# Shaping a minibinder against a GIY-YIG nuclease family protein

The target is a GIY-YIG nuclease family protein from Oscillospiraceae, and the sequence used here may be just one domain of it. The binder is a 77-residue minibinder with three helices.

Target sequence: MDVKTRKKEILKEYKERAITGGAYVITNKVTGKMLLMCETDLKGSQNRFNFMSMTGSCFNSKLQKDWNEFGARSFTFTILEELEMKETQNIVEFKEDLKILEELWREKLGEDKLY

Starting binder: SEELEILYEYAREKLEYYMGVFERLKNRYPGKPEFGRHYDFLEKVYDNINDYTPDELFALLNGVKLSIEEIEEELAQ

Co-folded model of the target and the binder:
């Protein structure tokens, strides 16, 4: 096995992990409004939120006005429900499950509380 | 170790790449100071890369990737 192939195998093994997706909210503590999101990688979603908090900047169009007005410290990240991708499932099928999960949580939380 | 060196080499390369993305965004959209702030944060991580574990670096790189995808969606509108 050549060096290039060995390097690719090491990186592939390190990047391949069980994917834990799910539903989360970013909550504006001042107003109580929530942005509901369902994504394939909750750890990644948390990391993106942490990145926004550390830089003090938000790119999400639904949050941007309130983020600028109330500041990053007014927002929190809370996981609502985890969903693991099954070994028999591809990413497209998993995203479809996440869309169903989002619809269920949207109904539970109420549209009037959401961004 | 060889594995550790490979992981840090990869992380350094991706940080350089993402820094380039935010530098380009900063120059193209000077009215959006958030791109410069993102560049500065990544530069700090890059300059202090040995203060982070590979797990921490790969988690951060994943967050940056998702942030860029969100930015591209917003700019495409």
């Amino acid at each position: 096995m050549d060096v290039k192939t060995r390097k690719k195998e090491i990186l592939k093994e390190y990047k391949e992990r069980a994917i834990t997706g799910g539903a989360y909210v970013i909550t504006n503590k001042v107003t109580g409004k929530m942005l509901l999101m369902c994504e394939t990688d909750l750890k990644g979603s948390q990391n993106r939120f942490n990145f926004m908090s550390m830089t003090g900047s938000c790119f999400n169009s639904k949050l941007q006005k309130d983020w600028n007005e109330f500041g990053a410290r007014s927002f929190t990240f809370t996981i609502l429900e985890e969903l693991e991708m099954k070994e028999t499932q591809n990413i497209v099928e998993f995203k479809e499950d996440l869309k169903i999960l989002e619809e269920l949580w949207r109904e539970k939380l109420g549209e009037d509380k959401l961004y | 170790s060889e594995e550790l060196e490979i992981l840090y080499e990869y992380a350094r390369e991706k940080l350089e790449y993402y820094m380039g993305v935010f530098e380009r965004l900063k120059n193209r959209y000077p009215g959006k100071p958030e791109f410069g702030r993102h560049y500065d944060f990544l530069e700090k991580v890059y300059d202090n890369i040995n203060d982070y574990t590979p797990d921490e670096l790969f988690a951060l790189l994943n967050g940056v990737k998702l942030s860029i995808e969100e930015i591209e969606e917003e700019l495409a509108q």

The site on the target includes a helical stretch from R6 to K15, another from K43 to T55, and a loop carrying S57 through S61. All structures and binding outcomes here come from computational prediction rather than measurement.

Each variant changes a binder residue in the best design so far, the incumbent, and replaces that design only if it fares better.

## 1. F to T at position 58

Problem: Binder F58, on helix 3, rests against target Y14 and K15. Is a threonine variant worth synthesizing for tighter binding?

Solution: Probably not, since predicted binding looks unchanged. T58 lets go of K15 but touches and hydrogen-bonds to Y14, while binder D55 loses its hydrogen bonding to that tyrosine. The gains and losses may cancel.

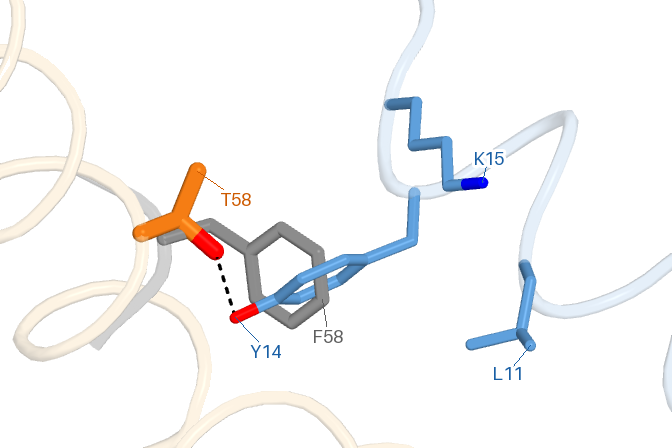
F to T at position 58, with the old side chain gray, the new one orange, and target L11, Y14 and K15 blue. Throughout, dashed lines are the polar contacts of just the one model drawn; the text goes by what most predictions agree on, which may be fewer bonds.

## 2. F to I at position 41

Problem: On helix 2, binder F41 lies against target F51 and M54. Does isoleucine here gain or lose affinity?

Solution: It is predicted to lose affinity, and the variant cannot be placed reliably on the target. A shorter, branched side chain probably cannot cover this hydrophobic patch as the ring does.

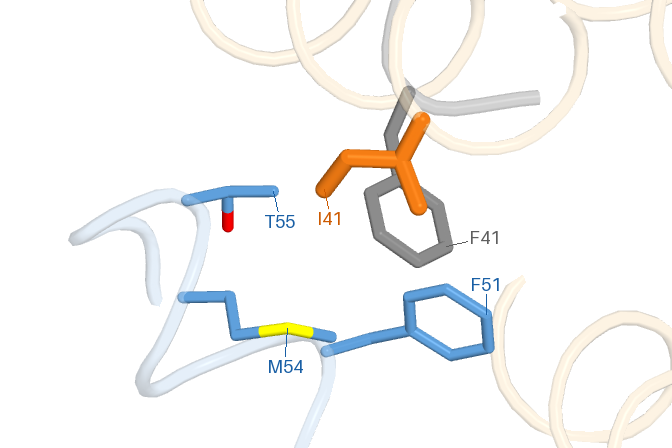
F to I at position 41, beside target F51, M54 and T55.

## 3. L to A at position 66

Problem: Binder L66, on helix 3, covers target G44 and R48. What should we expect from alanine?

Solution: Binding is expected to be impaired, and no dependable arrangement of the complex emerges. Glycine leaves an open spot on the target helix, and alanine may be too short to reach it.

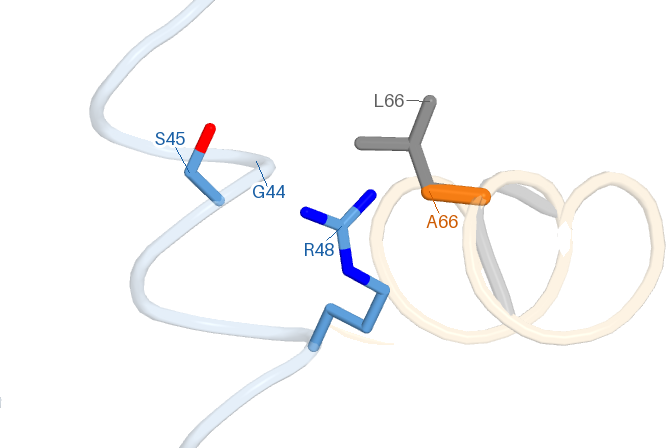
L to A at position 66, overlaid on the incumbent's pose, with target G44, S45 and R48.

## 4. L to H at position 60

Problem: Binder L60, on helix 3, only grazes target N47. Is histidine worth making for a tighter grip?

Solution: Probably not, as modelled binding stays about level. H60 brushes target N47 and F51, and binder E74 loses some contact with target S61. Neither side chain at position 60 seems engaged enough to matter much.

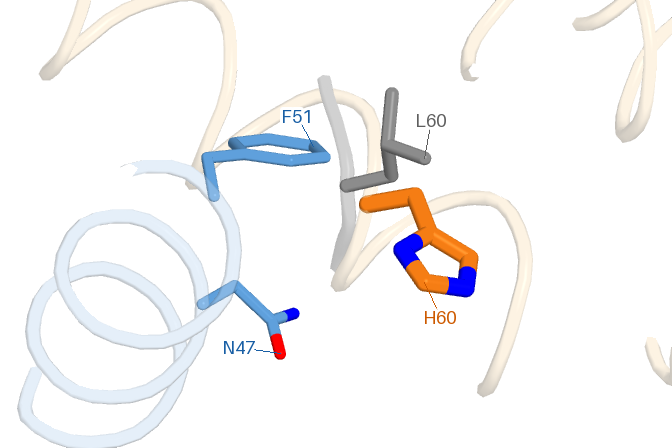
L to H at position 60, near target N47 and F51.

## 5. E to N at position 70

Problem: Binder E70, on helix 3, forms a salt bridge with target R48 and a hydrogen bond with N60. Does asparagine raise or lower affinity?

Solution: Neither, according to the prediction. N70 gives up those bonds and merely skims target R48 and F59, while binder H38 gains hydrogen bonds to target T55 and S57. These may compensate, or the salt bridge may be worth little in competition with water.

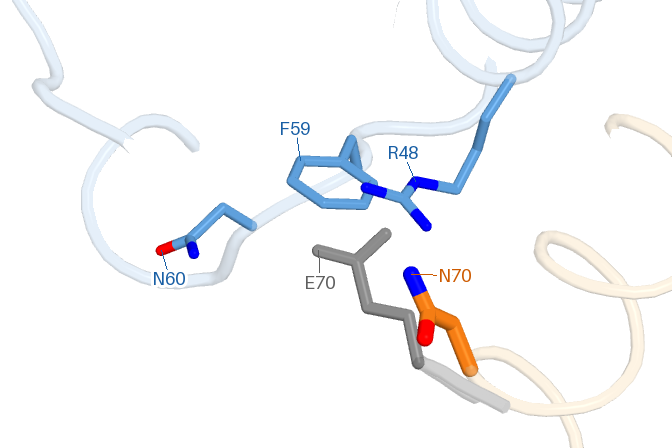
E to N at position 70, with target R48, F59 and N60.

## 6. L to I at position 66

Problem: Binder L66 still sits over target G44 and R48. How should its isomer, isoleucine, compare?

Solution: Predicted binding is weaker, with no trustworthy placement of the binder. Since size and hydrophobicity are nearly identical, shape is the likely cause: isoleucine branches right beside the backbone, which may fit poorly where helices approach closely.

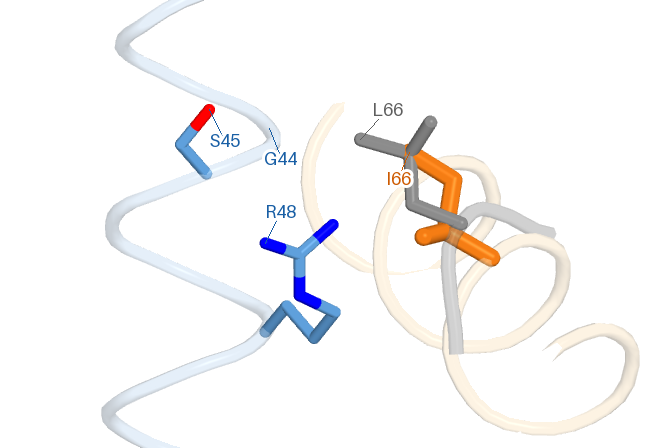
L to I at position 66, facing target G44, S45 and R48.

## 7. G to M at position 63

Problem: Binder G63, on helix 3, makes only glancing contact with target G44, N47 and R48. Would methionine be worth synthesizing?

Solution: No, it is predicted to bind worse, and how it would dock is uncertain. The lack of a side chain may be what lets the binder and target helices meet, leaving no room for methionine.

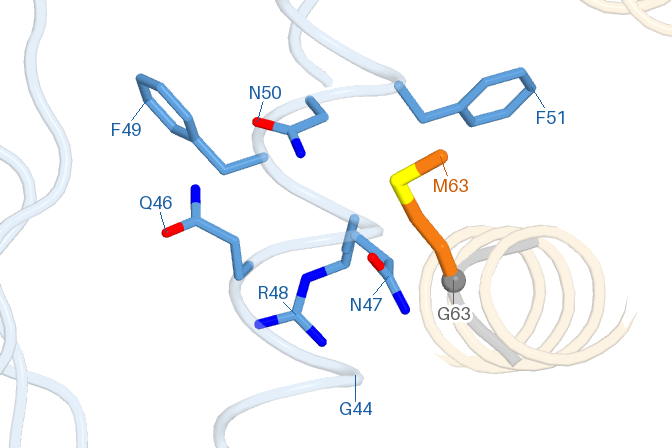
G to M at position 63, overlaid on the incumbent's pose, with target residues including G44, N47, R48 and F51.

## 8. L to H at position 66

Problem: Histidine replaces binder L66, which leans on target G44 and R48. Is affinity gained or lost?

Solution: Predicted affinity rises, and this variant becomes the incumbent. H66 keeps the same partners. Binder N62 gains a hydrogen bond to target N47 as binder A59 loses its own, and binder R37 releases target T55. A flat ring may suit the shallow surface over G44, though the contacts alone do not settle the reason.

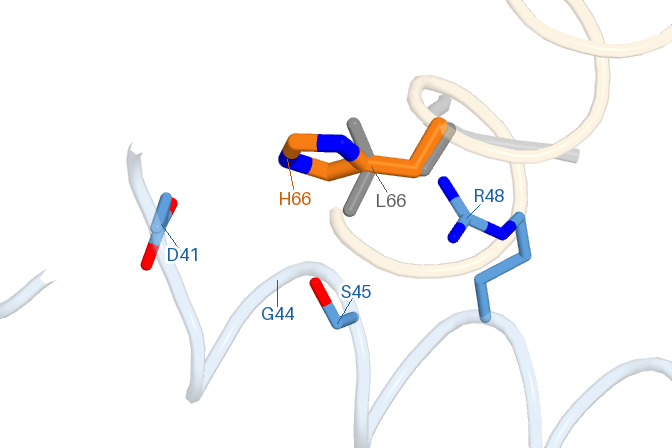
L to H at position 66, with target D41, G44, S45 and R48.

## 9. E to I at position 34

Problem: Binder E34, on helix 2, touches target S57 and F59 and hydrogen-bonds to Q64. What is the outlook for isoleucine?

Solution: Binding is expected to be far weaker than the incumbent's, and the complex has no reliable geometry. This edge of the target loop may need a partner that can hydrogen-bond, which isoleucine's side chain cannot do.

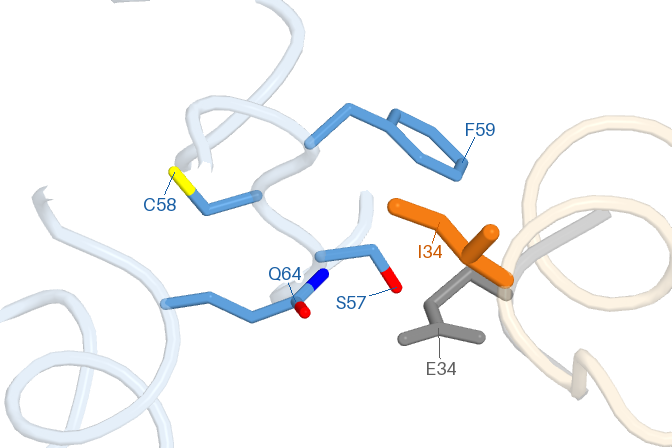
E to I at position 34, overlaid on the incumbent's pose, with target S57, C58, F59 and Q64.

## 10. D to W at position 55

Problem: Binder D55, on helix 3, hydrogen-bonds to target Y14. Does a tryptophan variant merit synthesis?

Solution: No, its computed binding is much worse, and its placement is unresolved. Variant 1 loses the same hydrogen bonding without harm, so tryptophan's bulk or the missing negative charge is a likelier explanation.

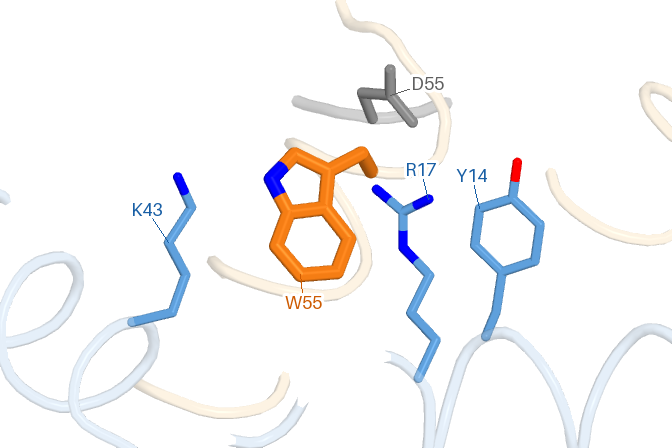
D to W at position 55, near target Y14, R17 and K43.

## 11. H to Y at position 38

Problem: Binder H38, on helix 2, nestles among target F51, T55, S57 and F59. Does tyrosine gain or lose affinity?

Solution: It gains a great deal of predicted affinity and joins H66 in the new incumbent. Y38 stays against F51, T55 and S57 and hydrogen-bonds to the backbone of S57 and F59. Its longer reach probably lets the hydroxyl fasten the target loop while the ring covers the neighboring surface.

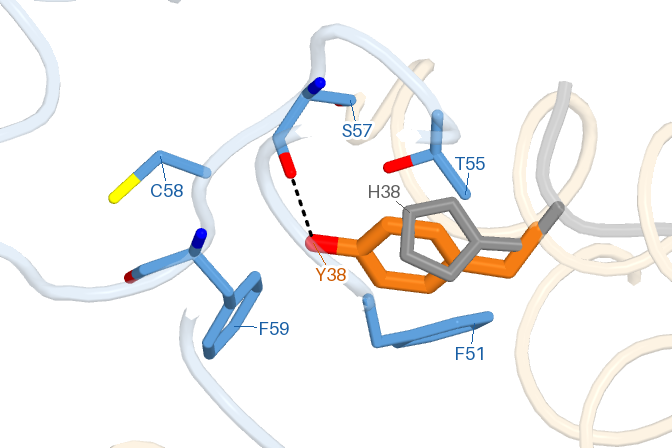
H to Y at position 38, among target F51, T55, S57, C58 and F59.

## 12. F to W at position 41

Problem: Binder F41 now contacts target F51, M54 and T55. How should tryptophan fare against the incumbent?

Solution: Modelled binding is severely impaired, with no convincing docked structure. The larger ring may overcrowd the patch. Because isoleucine also falls short, the position seems to call for phenylalanine's particular size and shape.

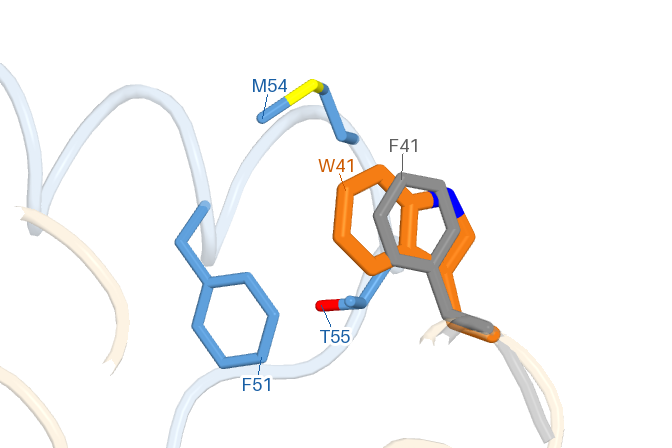
F to W at position 41, overlaid on the incumbent's pose, with target F51, M54 and T55.

## 13. N to D at position 62

Problem: Binder N62, on helix 3, hydrogen-bonds to target R17 and N47. Is aspartate worth making for tighter binding?

Solution: Yes, predicted binding improves, and the change is carried forward with H66 and Y38. D62 forms a salt bridge with R17 and keeps the bond to N47. Adding charge without altering shape apparently outweighs both the nearby negative charge of target D41 and the loss of hydrogen bonding between binder D55 and target Y14.

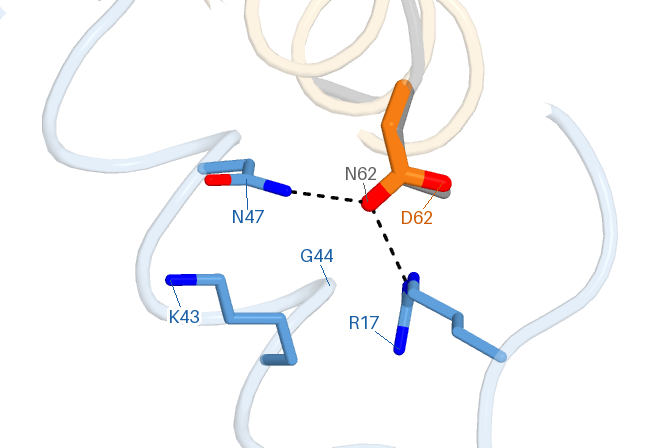
N to D at position 62, with target R17, K43, G44 and N47.

## 14. E to Q at position 70

Problem: Binder E70 retains its salt bridge to target R48 and its hydrogen bond to N60. Does neutral glutamine strengthen or weaken binding?

Solution: Neither, as computed affinity holds about steady. Q70 lies against target R48 and F59 without those bonds. Together with the asparagine result, this suggests the charge here is dispensable.

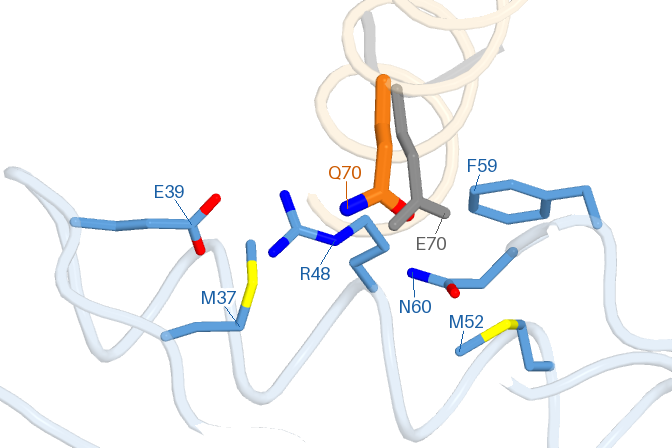
E to Q at position 70, with target residues including R48, F59 and N60.

## 15. S to L at position 67

Problem: Binder S67, on helix 3, touches target F51. What outcome should leucine bring?

Solution: Expected binding is comparable, so serine stays. L67 reaches target R48, F51, M52 and F59, but among other shifts, binder F22 and L60 leave F51 and binder K32 leaves F59. The larger side chain may simply redistribute the packing.

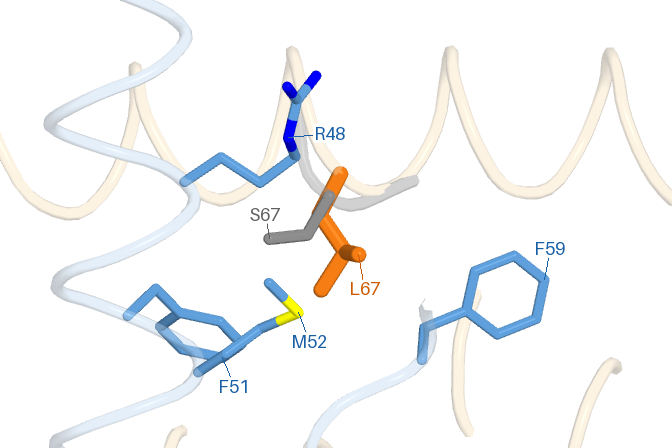
S to L at position 67, among target R48, F51, M52 and F59.

## 16. H to F at position 66

Problem: Binder H66 covers target G44 and R48 and, in the current incumbent, hydrogen-bonds to D41. Is phenylalanine worth synthesizing?

Solution: Probably not, because predicted binding is much the same. F66 touches the same residues without the hydrogen bond, and binder D62 is no longer close to the like charge of target D41. Set beside alanine, isoleucine and leucine, this points to a flat ring as the useful feature.

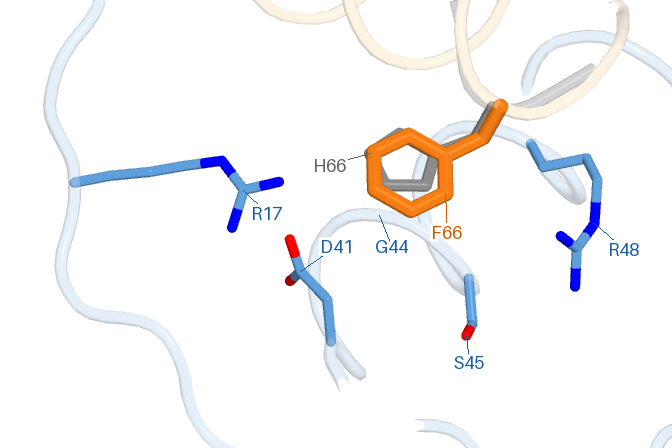
H to F at position 66, with target R17, D41, G44, S45 and R48.

## 17. L to A at position 7

Problem: On helix 1, binder L7 meets target I10 and Y14. Does affinity rise or fall with alanine?

Solution: Neither, in the modelled complex. A7 loses I10 but still touches Y14, suggesting that leucine's extra reach contributes little.

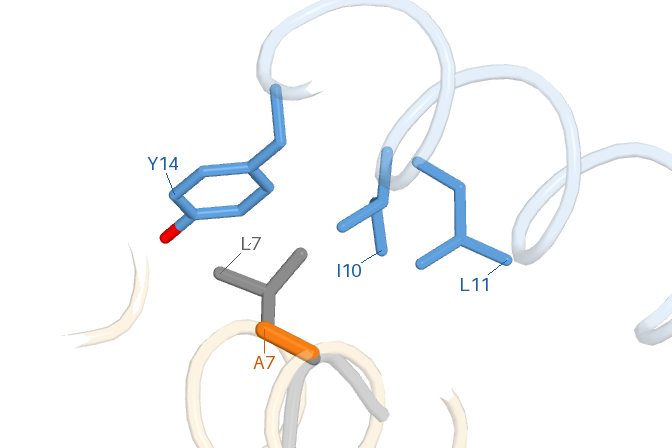
L to A at position 7, beside target I10, L11 and Y14.

## 18. E to T at position 34

Problem: Binder E34 now rests on target F59 and hydrogen-bonds to Q64. How should threonine compare with the incumbent?

Solution: Predicted binding is comparable, and glutamate stays. T34 keeps the F59 contact and hydrogen-bonds to target S57 and the backbone of C58, while binder Y38 loses its bond to the F59 backbone. Threonine branches as isoleucine does, so polarity probably separates their outcomes, although the two changes are made in different incumbents.

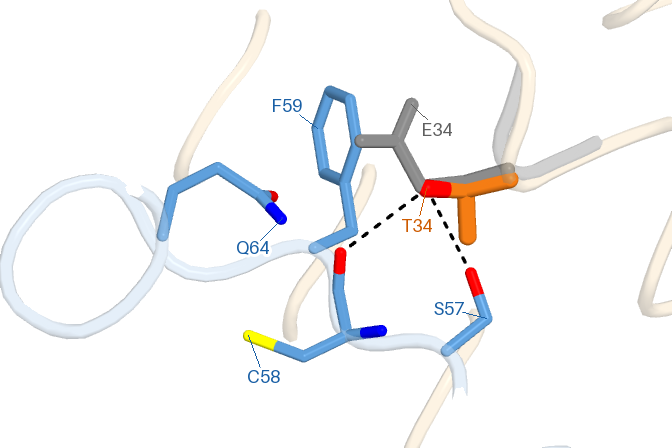
E to T at position 34, with target S57, C58, F59 and Q64.

## What this target wants from a binder

The best design is variant 13, which combines L to H at position 66, H to Y at position 38 and N to D at position 62. Its predicted binding is far better than the starting design's, and its interface is modelled with confidence.

Final binder: SEELEILYEYAREKLEYYMGVFERLKNRYPGKPEFGRYYDFLEKVYDNINDYTPDELFALLDGVKHSIEEIEEELAQ

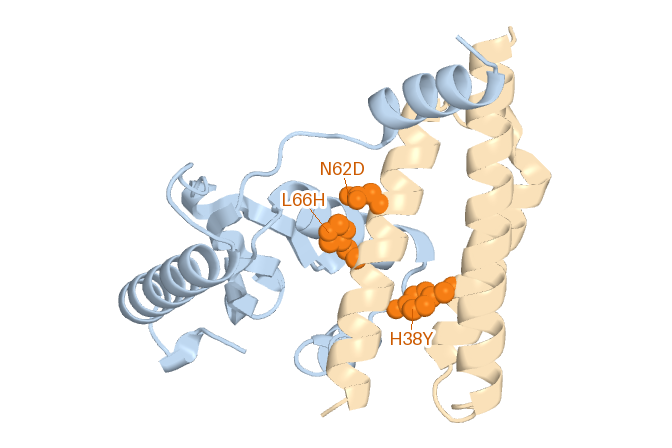
The final complex, with the target pale blue, the binder pale orange, and side chains that differ from the start as orange spheres.

On binder helix 2, the predictions favor well-fitted aromatic rings: tyrosine at position 38 to reach the backbone of the target loop, and phenylalanine at position 41 against target F51, M54 and T55. Position 34 appears to need a polar side chain, with glutamate and threonine both serving.

On helix 3, they favor aspartate at position 62 opposite target R17, glycine kept at position 63, and a flat ring, histidine or phenylalanine, at position 66 over target G44 and R48. Helix 1 covers the target stretch from R6 to K15, though only its position 7 is varied. That position, like binder positions 58, 60, 67 and 70, tolerates the changes tried without a clear gain.

The predictions argue against isoleucine at binder positions 34, 41 and 66, tryptophan at 41 and 55, methionine at 63 and alanine at 66. Overall, they favor side chains that match the local shape and reach a specific polar partner over added hydrophobic bulk.